Student: The target is a bacterial DUF2513 domain-containing protein, with this sequence: MKRDLDLVRKILLAIEAMVNGRVDCDIEIPGFTKDQIGYHVFLMGQAGLLKVVDITDLDSKSPQAAPIHLTWAGHEFLDASKDEGLWSKAKSKVIKPAGGVAFDVLLEWLKAEVKQRIGL

The starting minibinder is: NEEDEELPPDWSLAERLAFARRRYMRLVRRFEEMEASGGASPRERREFRAPFKVAFKQYRALRRLAQQ

A model of the two together, with the target as the first chain:
């Protein structure tokens, strides 16, 4: 199952929209299965974007987690990813076929691009 | 009603939902305390998962039913 950065962004948006800053039930995102969402929440916990509880069962097809709330880093990533032009640019420049980029580098790149766009 | 174990069978959907939400939220706060203290052992973290999973799934099921 591939990591989908658009799904990561949509999960963060759904959690941010919750009134009390805590996840109060299931997240449903059109076009994505519950297995995909649960797997991405598990990965996002590893990346430090969310606090999560591992809910993987013996018969789960992939690792699964339930989200509890966004972390500070999760909010920073979400805010930087809300600009559609920046997000498209980040995907094209950061995701290269020849190698991966650490999440911290992606976040620093997004923050630097924001500064440039506002004329600093 | 046979699928609604643990909860009193004479409770309304609203009463079951409120109870399930309180139990789930109590476990969420317990998780946050475990994370903040840094003192939870690996065993305590593993033992937390089963009751959390039960509470989360029951609350989710009741919430979905209430939205119909």
């Amino acid at each position: 199952m591939k990591r989908d950065l658009d799904l990561v962004r949509k999960i963060l948006l759904a959690i941010e929209a919750m009134v009390n800053g805590r996840v109060d039930c299931d997240i449903e995102i059109p076009g994505f299965t519950k297995d995909q969402i649960g797997y991405h929440v598990f990965l996002m916990g590893q990346a430090g974007l969310l606090k999560v509880v591992d809910i993987t069962d013996l018969d789960s097809k992939s690792p699964q987690a339930a989200p509890i709330h966004l972390t500070w880093a999760g909010h920073e990533f979400l805010d930087a990813s809300k600009d559609e032009g920046l997000w498209s640019k980040a995907k094209s420049k950061v995701i290269k076929p020849a190698g991966g980029v650490a999440f911290d580098v992606l976040l620093e790149w997004l923050k630097a691009e924001v500064k440039q766009r506002i004329g600093l | 009603n046979e699928e609604d174990e643990e909860l009193p069978p004479d409770w309304s959907l609203a009463e079951r939902l409120a109870f399930a939400r309180r139990r789930y939220m109590r476990l969420v706060r317990r998780f946050e305390e475990m994370e903040a203290s840094g003192g939870a052992s690996p065993r305590e973290r593993r033992e937390f998962r089963a009751p959390f999973k039960v509470a989360f799934k029951q609350y989710r099921a009741l919430r979905r039913l209430a939205q119909q």

Tutor: Every structure and outcome here is a computed prediction, not a laboratory measurement.

Student: What does Asp10→Gly do to the binder? Asp10 sits in a loop, with no steady hold on the target.

Tutor: The ranking hardly moves, so the starting design stays. Gly10 makes no lasting contact either, which probably explains why losing the charge matters little.

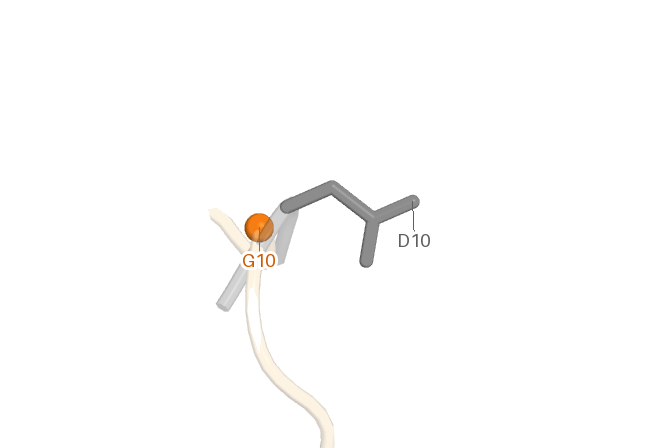
Asp10→Gly, with the old binder overlaid on the new pose, the old side chain gray and the new orange; target residues, blue in close-ups, are too distant to appear. The close-ups each come from a single predicted structure, whose polar contacts are dashed; the text follows the consensus of the predictions, so the two can differ.

Student: And Phe52→Trp/Tyr59→Asn, in helix 2? Phe52 rests against the target's Val53, Ile55, Ala66 and Ile68, while Tyr59 touches target Asp24 and hydrogen-bonds to its backbone.

Tutor: This mutant ranks far lower and is dropped, with no reliable pose to inspect. Tryptophan may be too bulky for that hydrophobic patch, or asparagine too short to replace tyrosine; their effects cannot be separated.

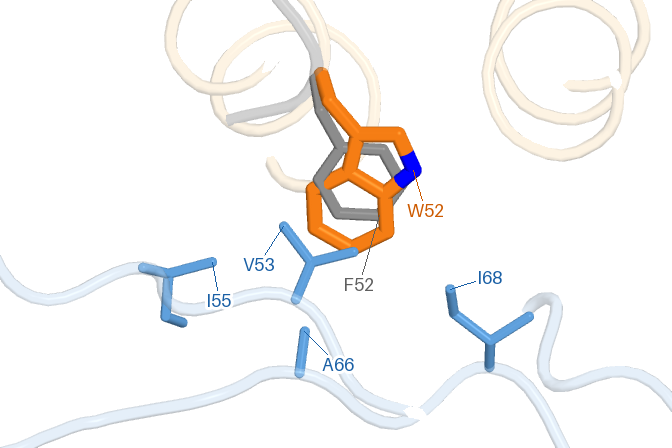
Phe52→Trp, with target Val53, Ile55, Ala66 and Ile68.

Student: What about Tyr24→Phe/Lys53→Tyr? Tyr24, in helix 1, hydrogen-bonds to the target's Val23 backbone and touches its Asp24. Lys53, in helix 2, lies against target Ile55 and forms a salt bridge with Asp57.

Tutor: It is a much poorer predicted binder, and its placement is uncertain. A hydrogen-bonding hydroxyl and a positive charge disappear together, and either loss could matter.

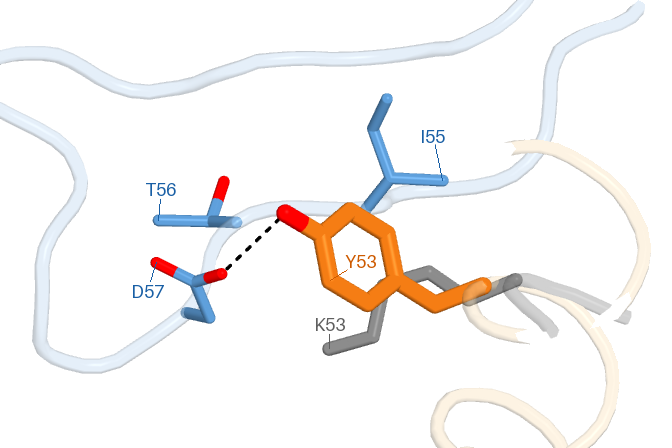
Lys53→Tyr, with target Ile55, Thr56 and Asp57.

Student: How does Tyr59→His fare, replacing the ring that meets target Asp24?

Tutor: It comes out about level and is not kept. His59 touches target Cys25 instead, and binder Arg21 settles against Asp24, perhaps offsetting the lost hydrogen bond.

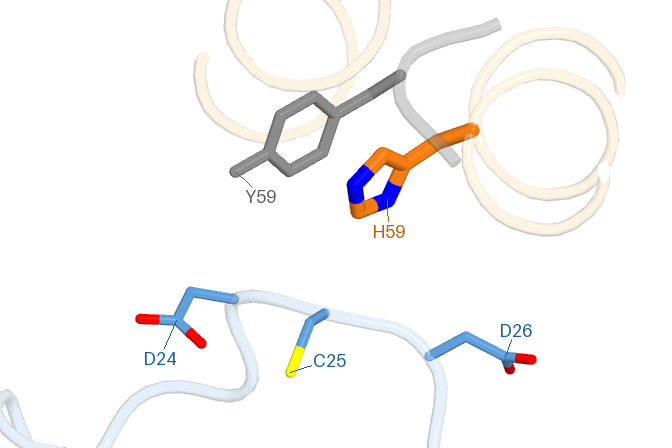
Tyr59→His, with target Asp24, Cys25 and Asp26.

Student: And Tyr24→Ala/Arg64→Gln? Tyr24 meets target Val23 and Asp24. Arg64, in helix 2, pairs with the target's Asp26 and Glu28, but also lies against its like-charged Lys34.

Tutor: The mutant falls far behind in the prediction, without a trustworthy pose. Removing the ring or the salt bridges could each be responsible. The starting design remains the best so far.

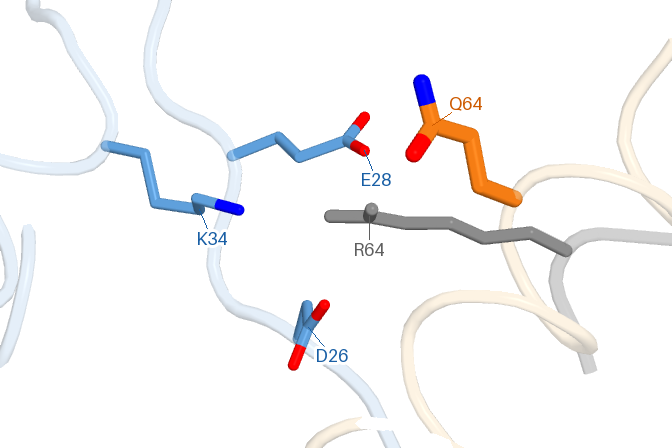
Arg64→Gln, with target Asp26, Glu28 and Lys34.

Student: What happens with Lys57→Tyr? This helix 2 lysine forms a salt bridge with the target's Asp57.

Tutor: The modelled interaction gets much stronger, making this the best design so far. Tyr57 lies against target Ile55 and hydrogen-bonds to its backbone. Binder Lys53 gains a hydrogen bond to the target's Thr56 backbone, and Gln67 to its Glu28, although Tyr24 loses its contacts and Arg64 its bridge to Glu28. A ring that covers a hydrophobic side chain while offering a hydroxyl seems to suit this spot better than a flexible charge.

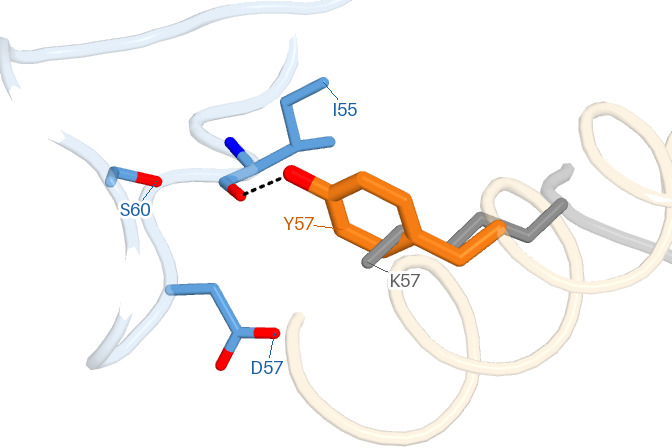
Lys57→Tyr, with target Ile55, Asp57 and Ser60.

Student: With Tyr57 carried forward, what does Arg21→Gln do? Arg21, in helix 1, has a salt bridge to target Asp24.

Tutor: Predicted binding is essentially unchanged, and arginine stays. Gln21 only grazes Asp24, suggesting that this charge pair contributes little here.

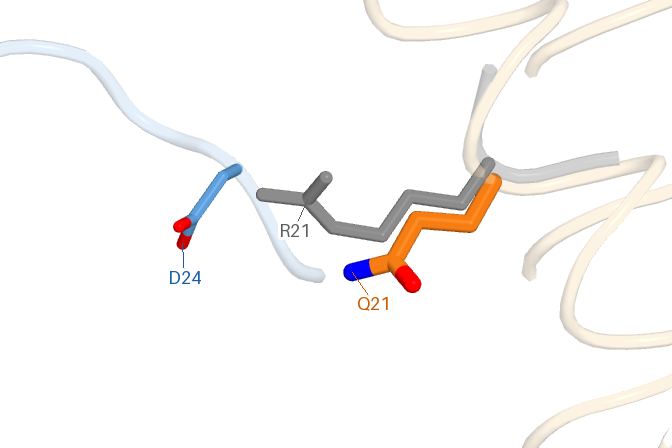
Arg21→Gln, with target Asp24.

Student: And Glu35→Asp/Lys53→Asn? Glu35, in helix 1, pairs with target Lys51. Binder Lys53 engages the target's Ile55, Thr56 backbone and Asp57.

Tutor: Together they are expected to reduce affinity sharply, so neither is kept. No dependable pose emerges. Both side chains get shorter and might no longer reach their partners, but neither can be singled out.

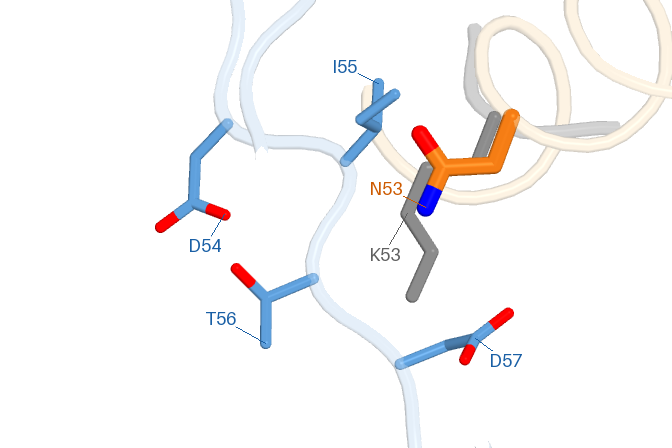
Lys53→Asn, with target Asp54, Ile55, Thr56 and Asp57.

Student: What about Tyr57→Arg, where the tyrosine holds target Ile55 by side chain and backbone?

Tutor: It ranks lower, so tyrosine stays. Arg57 keeps the backbone hydrogen bond and forms a salt bridge with target Asp57, but no longer covers Ile55, and binder Gln67 lets go of target Glu28. As with lysine, the charge pair apparently cannot match the ring's packing.

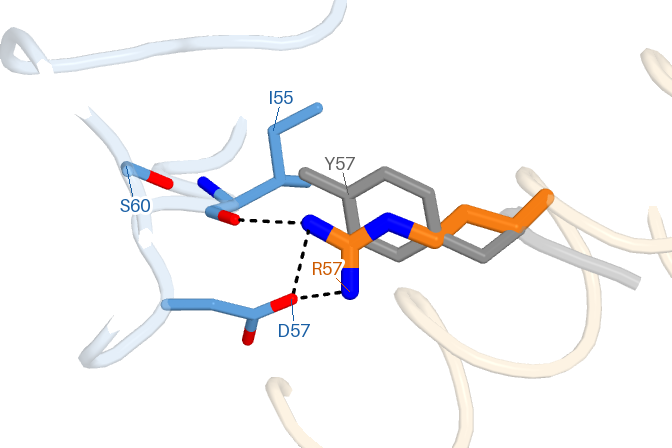
Tyr57→Arg, with target Ile55, Asp57 and Ser60.

Student: How does Phe52→Val do? The phenylalanine still spans target Val53, Ile55, Ala66 and Ile68.

Tutor: It comes out ahead in the prediction and becomes the best design so far. Val52 touches only target Val53, and binder Met25, Phe31 and Phe48 lose some packing. However, Arg21 now lies against target Asp24 and hydrogen-bonds to its backbone, while Arg49 reaches target Val53. A smaller residue may let the helices settle differently, though the contacts alone do not explain the gain.

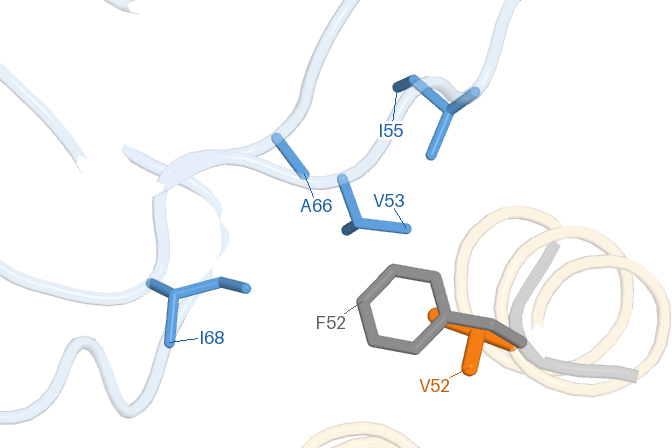
Phe52→Val, with target Val53, Ile55, Ala66 and Ile68.

Student: On the binder with Val52 and Tyr57, what of Phe31→Met/Gln67→Ser? Phe31, in helix 1, rests on target Val53, and Gln67, in helix 2, hydrogen-bonds to target Glu28.

Tutor: The modelled interaction gets much weaker, and the pair is dropped. Met31 merely brushes the target's Val52, Ser67 has no stable partner, and binder Arg21 and Met25 loosen their hold on target Asp24. Lost aromatic packing, the lost hydrogen bond or both may be the cause.

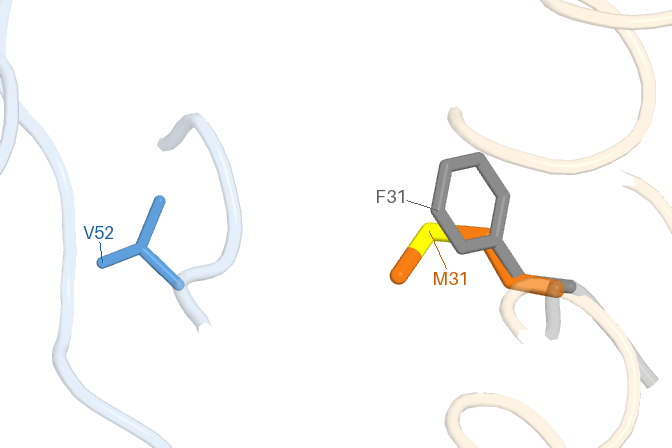
Phe31→Met, with target Val52 and the old binder overlaid on the new pose.

Student: And Tyr57→Arg in this setting? Tyrosine now touches target Asp57 as well as Ile55, and keeps its backbone hydrogen bond.

Tutor: This time it ranks far lower and cannot be placed with confidence. Tyr57 stays. With binder position 52 no longer covering target Ile55, the design may depend more on this ring.

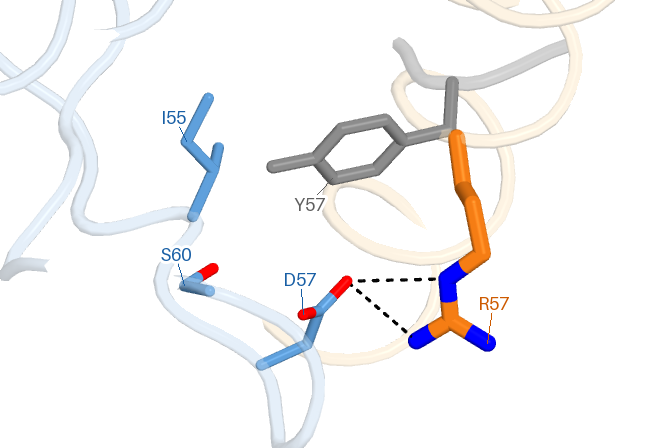
Tyr57→Arg, beside target Ile55, Asp57 and Ser60.

Student: What does Arg21→Ser/Arg64→Glu do? Arg21 touches target Asp24 and bonds to its backbone, while Arg64 now has no consistent contact.

Tutor: It gives a much poorer predicted binder, with no credible pose, and is set aside. Serine may not reach Asp24, and the added negative charge could be unwelcome near the target's acidic Asp24, Asp26 and Glu28. Neither explanation is tested alone.

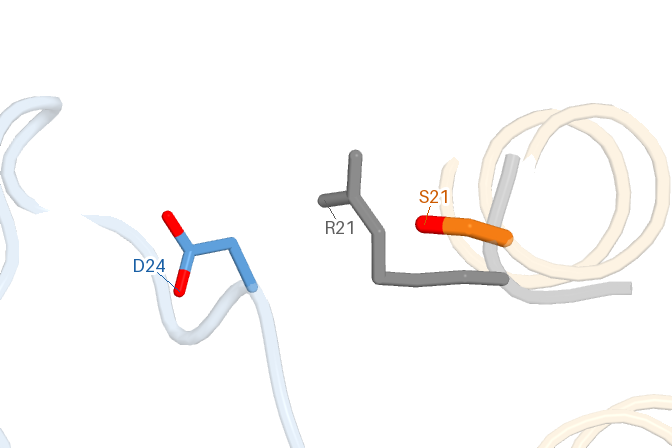
Arg21→Ser, with target Asp24.

Student: How about Phe56→Val? This helix 2 ring sits against target Asp26, Ile55 and Ala66.

Tutor: That substitution is expected to reduce affinity greatly, so Phe56 remains. Val56 reaches only Ile55, and binder Tyr59 loses a hydrogen bond to the target's Asp26 backbone. Valine is probably too small to span this surface, even though the same exchange is favored at position 52.

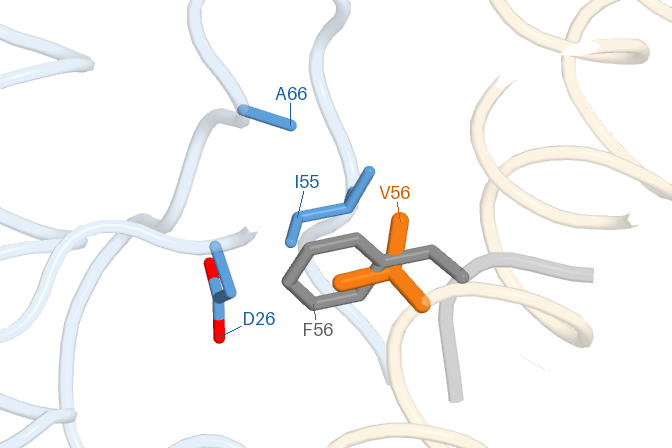
Phe56→Val, with target Asp26, Ile55 and Ala66.

Student: And Val28→Phe/Arg63→Lys? Val28, in helix 1, touches target Ile68, and Arg63, in helix 2, forms a salt bridge with target Glu28.

Tutor: The mutant comes out far behind in the prediction and is discarded, its pose unresolved. Phenylalanine might crowd Ile68, or lysine might keep the charge yet miss arginine's reach and geometry.

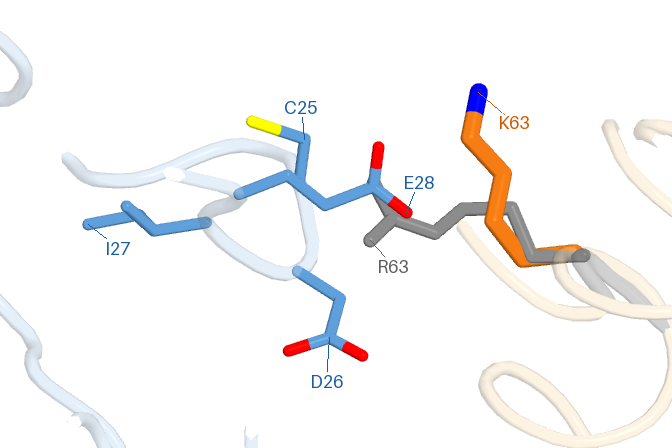
Arg63→Lys, with the mutant overlaid on the earlier design's pose, beside target Cys25, Asp26, Ile27 and Glu28.

Student: What about Lys53→Ala/Tyr59→Arg? Lys53 touches target Ile55 and Thr56, bonding to the Thr56 backbone. Tyr59 touches target Cys25 and Asp26, bonding to the Asp26 backbone.

Tutor: It ranks higher, and both substitutions are kept. Ala53 still meets Ile55, while Arg59 lies against Cys25 and hydrogen-bonds to the target's Asp24 backbone. Binder Arg49 gains a hydrogen bond to the target's Asp54 backbone, though some packing is lost elsewhere. Arginine may suit the acidic loop, and a methyl group may suffice beside Ile55, but neither substitution can take the credit alone.

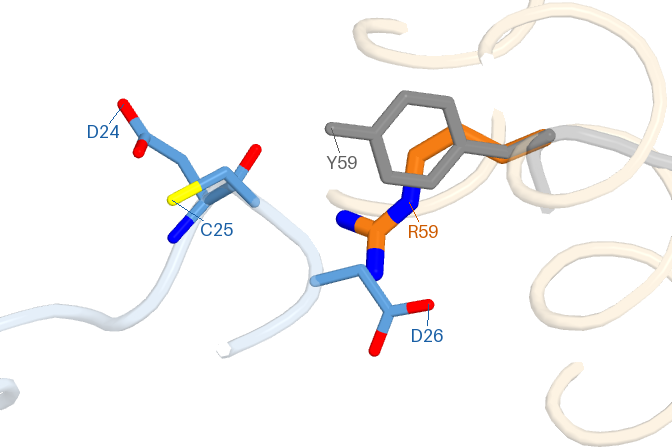
Tyr59→Arg, with target Asp24, Cys25 and Asp26.

Student: Which design is best overall?

Tutor: The one carrying Phe52→Val/Lys53→Ala/Lys57→Tyr/Tyr59→Arg, which ranks far above the start and has a confidently predicted interface: NEEDEELPPDWSLAERLAFARRRYMRLVRRFEEMEASGGASPRERREFRAPVAVAFYQRRALRRLAQQ

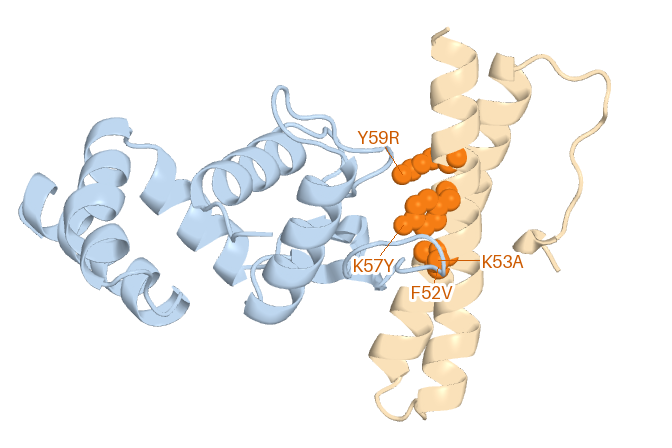
The whole final complex, with the target pale blue, the binder pale orange and side chains that differ from the start as orange spheres.

Student: So what does this target want from a binder?

Tutor: The predictions favor hydrophobic cover for the target's Val53, Ile55, Ala66 and Ile68, sized to each position. The clearest evidence is in binder helix 2: a small valine at 52, a phenylalanine ring at 56, and a tyrosine at 57 that combines packing with a backbone hydrogen bond. Binder Val28, Phe31 and Ala53 complete this face, though they are only changed in pairs.

Around it, the favored design sets Arg21, Arg59, Arg60 and Arg63 along the target's acidic loop from Asp24 to Glu28, with Arg49 on the target's Asp54 backbone and Glu32 paired with its Arg22.

The predictions argue against trading the ring at 57 for a positive charge or shrinking 56 to valine. Less certainly, since the evidence comes from paired substitutions, they also disfavor extra bulk at 28 or 52, losing the ring at 31, and making the binder more negative near the acidic loop.